Notes on a Minibinder for a Mussel C-Type Lectin Domain

The target is a C-type lectin domain-containing protein from the mussel Mytilus.

Target sequence: MAKQLFTCLLYVSILVSVYSDCPLGFMRFQESCYAILPVKVSWAEALRLCQAFQAKLAWIDSAIEDKFIEGMLNRYHDSIATAEVWMGGTDMLIEGIWVWADTLKPFTYTNWFPGEPNNEHGQHCLGLFRDKGFKWDDNRCELKMAPLCKAT
Starting binder, the first reference: KKKKKKKELKKKMKELIKRLKKLAEENPSAKPYYKAIEFLMNIIDDNDDLDEDDLKKMVEWMDSFLDDLIEQLKKK

The predicted pose of the binder on its target:
């Protein structure tokens, strides 16, 4: 009795702790926290900036997550001054093979705008089209865009 | 006129960073946020394409961020 009750209380405490707080300035969705930063940075700068905020340039694993991100970015639309939002996807290592920079795992879920990625030379970084429903685009990594950061 | 307004906005950002630095010296939990904002400012200093509206959004964001941090530190 007491041993089982203690074990149950420990699991509840762990779960509450894991899901109770996002970093300052981040919005929670399920087990993850998200922030769009109102800045203009290159894709490489976006990677480092999210890391400085103890997060990562965001990745998208499912349609449900993608729909949440779309809704969030629409809510903060006035804070986005750039044509696209940087995400953590790249085909820089092997052209045509898109991976998430954090894990180097290939994309499984995608939501490319029709005709993308178009495999044009020099477009190796993933952005979300602000004015095309935040569908996915391959773009030049040197362009200055607002980053979406994700923390777990 | 526009260069004067941008100079004023950059001065406001420097003031906000100084306040954040002081908070980080007094509160260890604020130090990662100071380091992140310091890193961002180094990126901005290298970006000559920022216009007045870009700088306004950044100042407003930094000001709101600092206010939220101060409130969080009061609650512990």

All structures and binding outcomes in these notes come from computer prediction; nothing here was measured in an assay.

1. The first candidate carried two swaps, I43→L and L50→Y. Binding call: predicted to be improved relative to the reference. Position 43 is on the binder's second helix, where I43 had touched V41 and E45 of the target; L43 kept both and added the target's L49. Position 50 is in the loop before the third helix. L50 had only rested against K40 of the target, while Y50 reached V39 and K40 and its side chain hydrogen-bonded to the backbone of K40. A likely reason is that tyrosine offers both an aromatic ring and a polar hydroxyl, though the pair was never split. Both swaps were carried forward into the new reference.

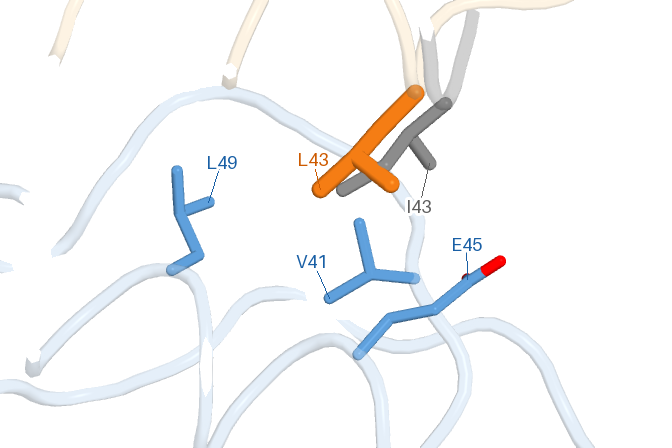
Close-up of I43→L near target residues V41, E45 and L49, with the old side chain in gray, the new one in orange and the target in blue. Only one of the repeated predictions is pictured each time, with dashes for its possible hydrogen bonds; the discussion ignores those that don't recur across predictions.

2. The second candidate combined P32→Q with L43→V. Together these swaps were predicted to leave the binder a weaker binder of the target. At the edge of the second helix, P32 had been only marginally near A52 and Q54 of the target, and Q32 was no closer to Q54. At 43 the change was clearer: L43 had covered V41, E45 and L49, and V43 kept only V41. The binder's N47 gained a side-chain hydrogen bond to the backbone of K40, but that did not rescue the prediction. Valine is shorter than leucine and probably filled less of the space. The reference kept P32 and L43.

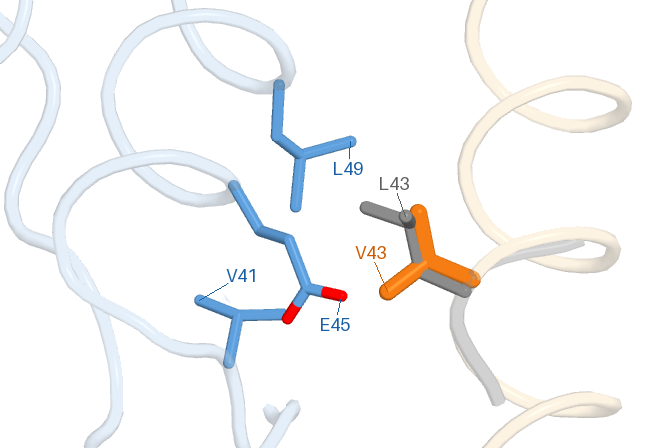
Close-up of L43→V with target residues V41, E45 and L49.

3. The third candidate swapped A36→K and L40→K, both on the second helix. Its affinity was predicted to sink far below the reference. A36 had sat against A52 and F53 of the target, and L40 against V39, L49 and F53. With two lysines there, the model could not place the binder reliably, so there are no new contacts to read. The probable reason is that long, charged side chains suit such a greasy patch badly. The reference was unchanged.

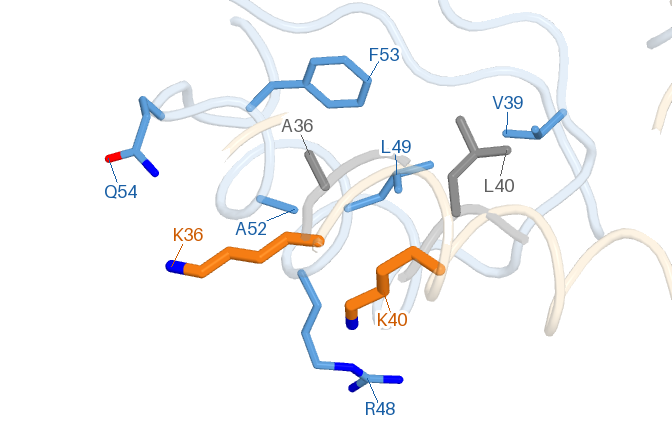
Close-up of A36→K and L40→K, with target residues V39, R48, L49, A52, F53 and Q54.

4. The fourth candidate paired K57→H with F65→V, both on the third helix. Binding call: predicted to be much weakened relative to the reference. K57 had touched S79 of the target and hydrogen-bonded through its side chain to the backbone of D78; H57 held no lasting contact. F65 had packed against L24 and F53, whereas V65 was only loosely near L24. Small gains elsewhere, such as M58 meeting V39, did not compensate. Valine has neither the size nor the ring of phenylalanine, which may explain part of the loss, but the two swaps cannot be separated. K57 and F65 stayed.

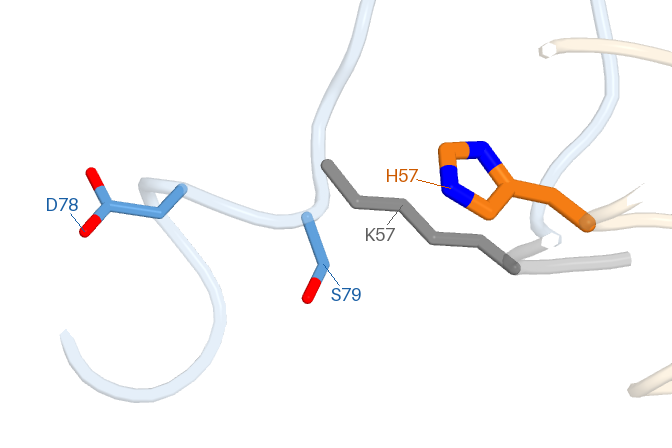
Close-up of K57→H with target residues D78 and S79.

5. The fifth candidate made the swaps Y33→W and F65→Q. These were expected to leave the binder a weaker binder of the target. On the second helix, Y33 had lain against L24, and W33 covered both L24 and F53. On the third helix, Q65 gave up the packing of F65 on L24 and F53 in exchange for a side-chain hydrogen bond to the backbone of G25. I37 and L40 of the binder also lost their contact with F53. A polar glutamine probably replaces an aromatic ring poorly beside these greasy residues. Neither swap was kept.

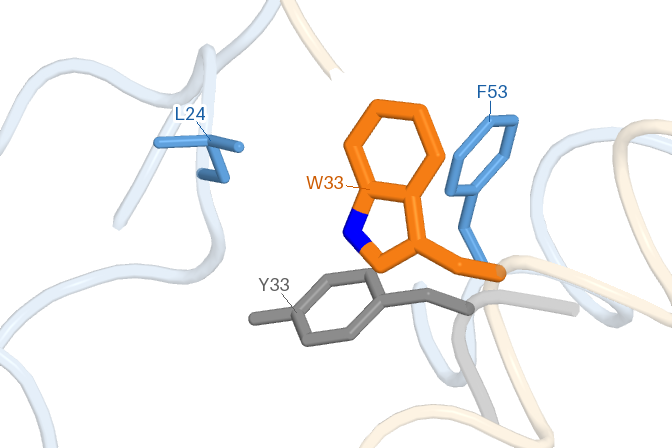
Close-up of Y33→W with target residues L24 and F53, the old binder laid onto the new pose.

6. The sixth candidate joined A36→M with L43→I. Its predicted affinity probably sank far below the reference. A36 had been in contact with A52 and F53, and L43 with V41, E45 and L49, but the variant's own placement was too uncertain to show what replaced them. The starting binder already had isoleucine at 43 and was placed confidently, so suspicion falls more on M36: methionine is much bulkier than alanine and may not fit. That remains an inference. The reference kept A36 and L43.

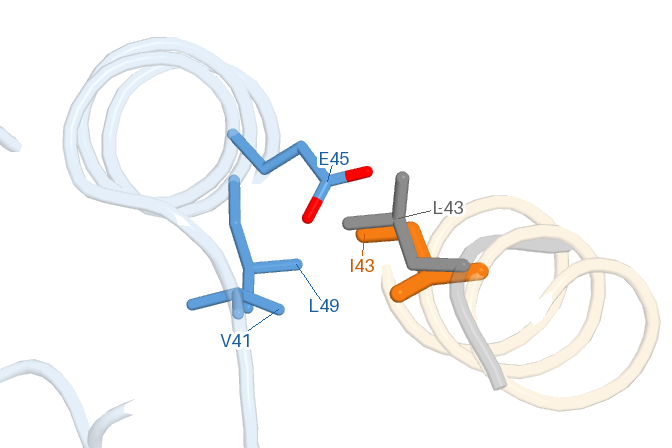
Close-up of L43→I with target residues V41, E45 and L49.

7. The seventh candidate contained F39→I and D54→N. Binding call: predicted to be much weakened relative to the reference. On the second helix, F39 had spanned R48 and L49 of the target, and I39 touched only L49. On the third helix, D54 had formed a salt bridge with K40; N54 merely lay near K40 and A81. Asparagine is neutral, so it cannot form that charge pair, a plausible contributor to the drop. The pair does not show which swap cost more, and both were dropped.

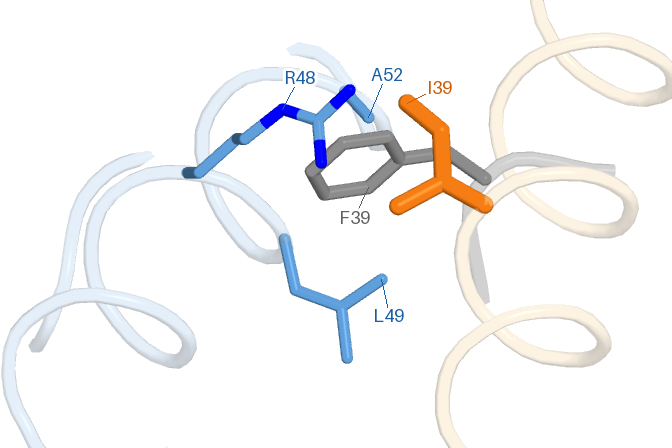
Close-up of F39→I with target residues R48, L49 and A52.

8. The eighth candidate swapped F39→R and L40→F, neighbors on the second helix. The prediction was a far weaker binder of the target. F39 had packed against R48 and L49, but R39 brought a positive charge close to the positive R48. L40 had touched V39, L49 and F53, and the larger F40 held only V39. Repulsion between the two arginines is a likely part of the problem. The reference kept F39 and L40.

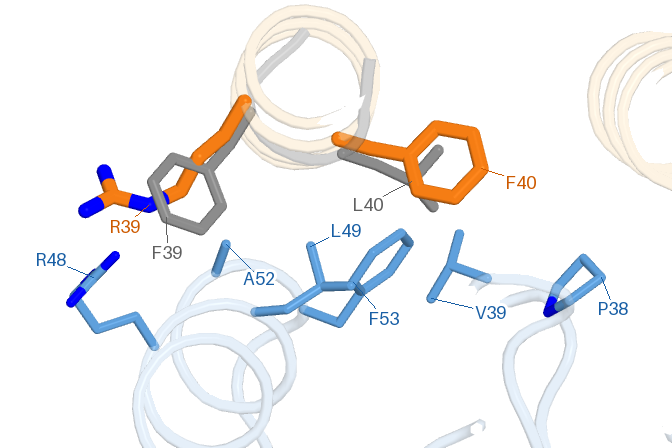
Close-up of F39→R and L40→F with target residues P38, V39, R48, L49, A52 and F53.

9. The ninth candidate brought together A36→M and F39→E. Its affinity was predicted to fall far below the reference. Glutamate might look attractive opposite the target's R48, since the charges are opposite. Yet the model gave no trustworthy placement for either new side chain, so contacts cannot say whether that pairing formed. What is certain is that glutamate lacks the greasy ring with which F39 had covered R48 and L49, and this may have mattered. Neither swap went forward.

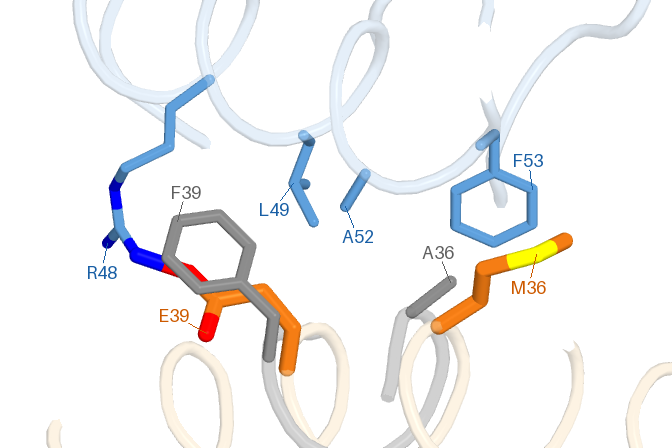
Close-up of A36→M and F39→E with target residues R48, L49, A52 and F53.

10. The tenth candidate held L40→R, on the second helix, and L69→V, near the end of the third. Binding call: predicted to be much weakened relative to the reference. L40 had faced V39, L49 and F53, and L69 had touched L24. The variant's pose was not dependable, so its contacts remain unknown. A charged arginine among greasy neighbors is the likelier burden, though L69→V was not tested alone. The reference stood.

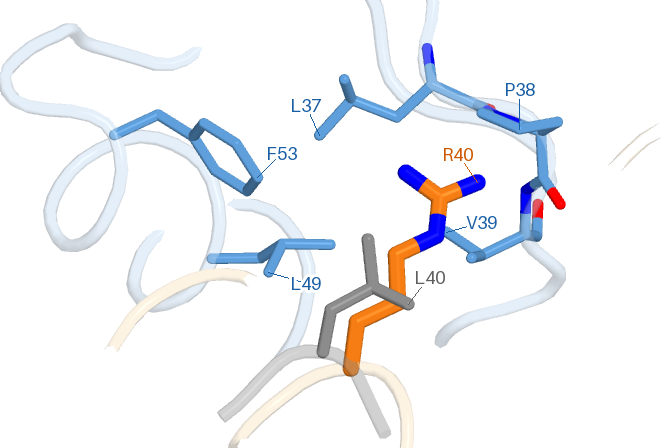
Close-up of L40→R with target residues L37, P38, V39, L49 and F53, the variant laid onto the earlier design's pose.

11. The eleventh candidate swapped L40→M and F65→Y. These swaps were predicted to leave the binder a stronger binder of the target. M40 kept the contacts of L40 with V39, L49 and F53 and added P38. Y65 kept those of F65 with L24 and F53. W61 also reached L37, while K57 lost its hydrogen bond to the backbone of D78. Methionine is greasy like leucine but longer, which may account for the extra contact. Both swaps entered the reference, now with M40 and Y65.

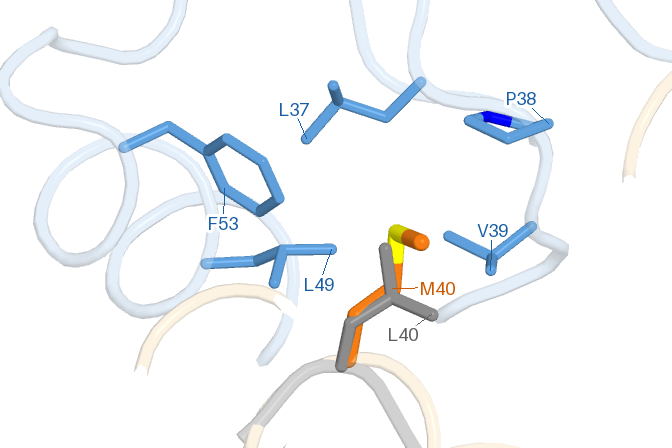
Close-up of L40→M with target residues L37, P38, V39, L49 and F53.

12. The twelfth candidate paired L43→D with D68→E. Its predicted affinity probably dropped far below the reference. D43 made no lasting contact, losing V41, E45 and L49. On the third helix, D68 had been only marginally near L24, while E68 packed against it and hydrogen-bonded through its side chain to the backbone of G25. That gain did not offset the damage. A short, charged aspartate probably cannot replace leucine's greasy contacts. L43 and D68 were retained.

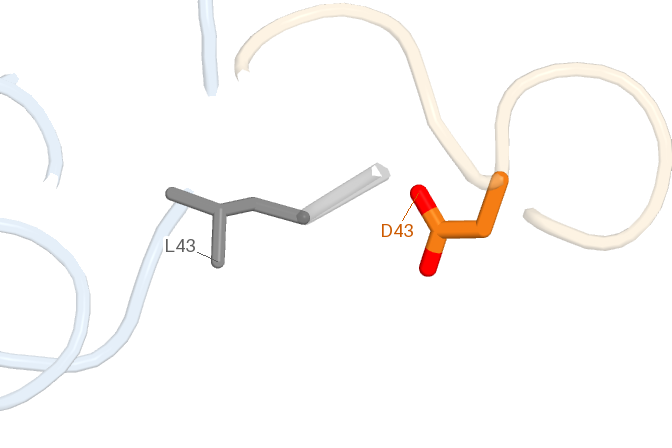
Close-up of L43→D, the old binder laid onto the new pose, with no target residue close enough to be drawn.

13. The thirteenth candidate changed D54→Q and L69→D, both on the third helix. Binding call: predicted to be much weakened relative to the reference. D54 had paired its charge with K40 and touched I80, and L69 had rested on L24. The model could not settle the variant's position. Glutamine, being neutral, cannot restore the salt bridge, but L69→D also put a charge where a greasy side chain had been, so blame cannot be assigned. The reference was kept.

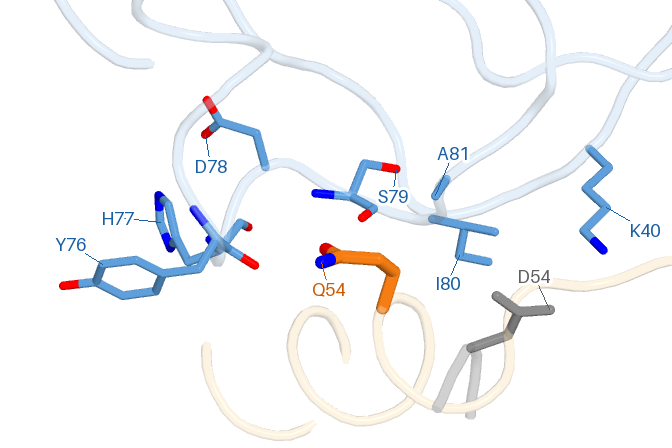
Close-up of D54→Q with target residues K40, Y76, H77, D78, S79, I80 and A81, the variant laid onto the earlier design's pose.

14. The fourteenth candidate combined D54→N and M58→L, again on the third helix. The prediction was a far weaker binder of the target. D54 had its salt bridge with K40 and its contact with I80; M58 had touched P38 and I80. No reliable pose emerged to show the new contacts. Loss of the negative charge at 54 is a reasonable suspect, with the effect of L58 unresolved. D54 and M58 remained.

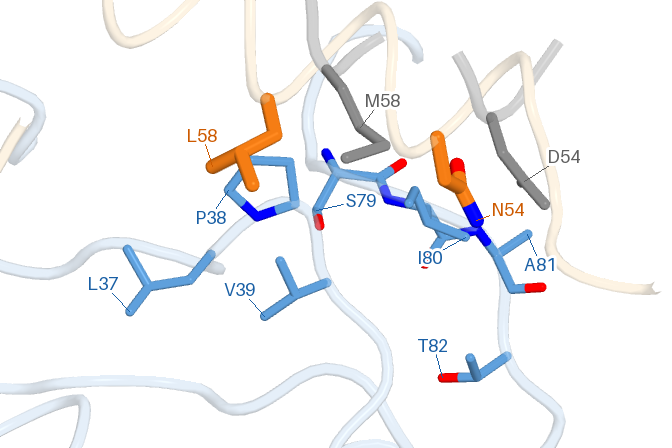
Close-up of D54→N and M58→L with target residues L37, P38, V39, S79, I80, A81 and T82, the variant laid onto the earlier design's pose.

15. The fifteenth candidate carried I44→E, on the second helix, and Y65→F, on the third. Its affinity was predicted to sink far below the reference. I44 had packed against V39, and E44 found no lasting contact. F65 kept L24 but lost F53. Several hydrogen bonds appeared, from the side chains of Y33, N47 and K57 to the backbones of L24, K40 and D78, without rescuing the prediction. Since an earlier reference had F65, the charged E44 is the likelier cause. Neither swap was adopted.

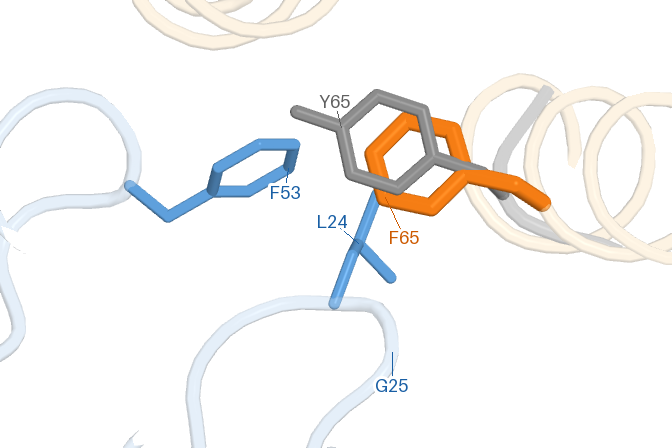
Close-up of Y65→F with target residues L24, G25 and F53.

16. The sixteenth candidate swapped K57→L and M58→V on the third helix. Binding call: predicted to be improved relative to the reference. L57 still touched S79, as K57 had. V58 kept P38 but gave up I80. Elsewhere, the side chain of N47 hydrogen-bonded to the backbone of K40, and D54 packed on K40. The direct contacts at 57 and 58 do not explain the gain; perhaps those changes around K40 contributed. Both swaps were carried forward.

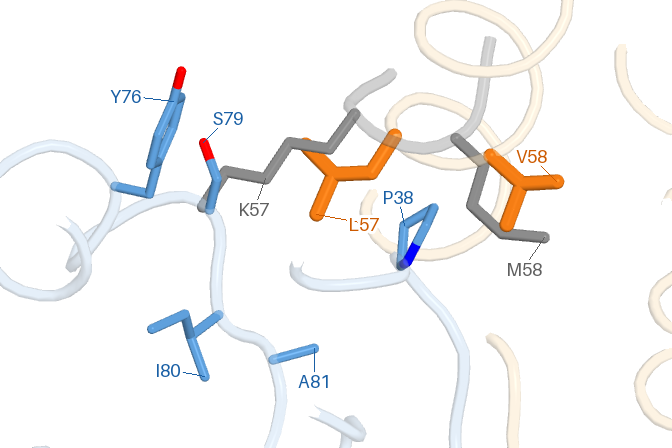
Close-up of K57→L and M58→V with target residues P38, Y76, S79, I80 and A81.

This last reference is the overall best, predicted to bind far better than the starting design. It differs by I43→L, L50→Y, L40→M, F65→Y, K57→L and M58→V.

Final binder: KKKKKKKELKKKMKELIKRLKKLAEENPSAKPYYKAIEFMMNLIDDNDDYDEDDLKLVVEWMDSYLDDLIEQLKKK

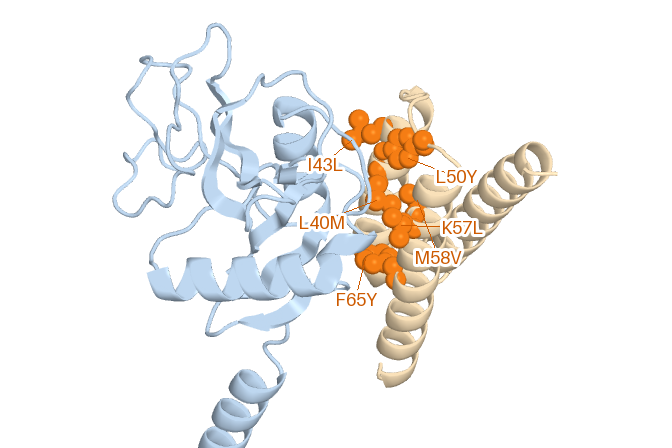
The whole final complex, with the target in pale blue, the binder in pale orange and the side chains that differ from the start as orange spheres.

What does this target want from a binder? The predictions favor a greasy face on the second helix, set against V39, V41, L49, A52 and F53. Position 36 seems to want small alanine: lysine and methionine appeared only in losing pairs. Position 39 favors phenylalanine over isoleucine, arginine or glutamate, position 40 a flexible greasy chain such as methionine or leucine, and position 43 leucine. Position 44 should probably stay greasy too.

On the third helix, position 65 favors an aromatic ring, tyrosine or phenylalanine, against L24 and F53, and leucine at 69 adds contact with L24. D54 appears valuable for its charge pairing with K40, since every neutral replacement lost, though always alongside another swap. In the loop, Y50 adds contact with V39 and K40. Positions 57 and 58 accepted leucine and valine together.

The main things to avoid are charges within the greasy face, extra bulk at 36, and a positive charge near R48. A new hydrogen bond is no guarantee either: several losing candidates gained one while losing greasy contact. Because swaps came in pairs, these lessons are leanings to be tested one change at a time.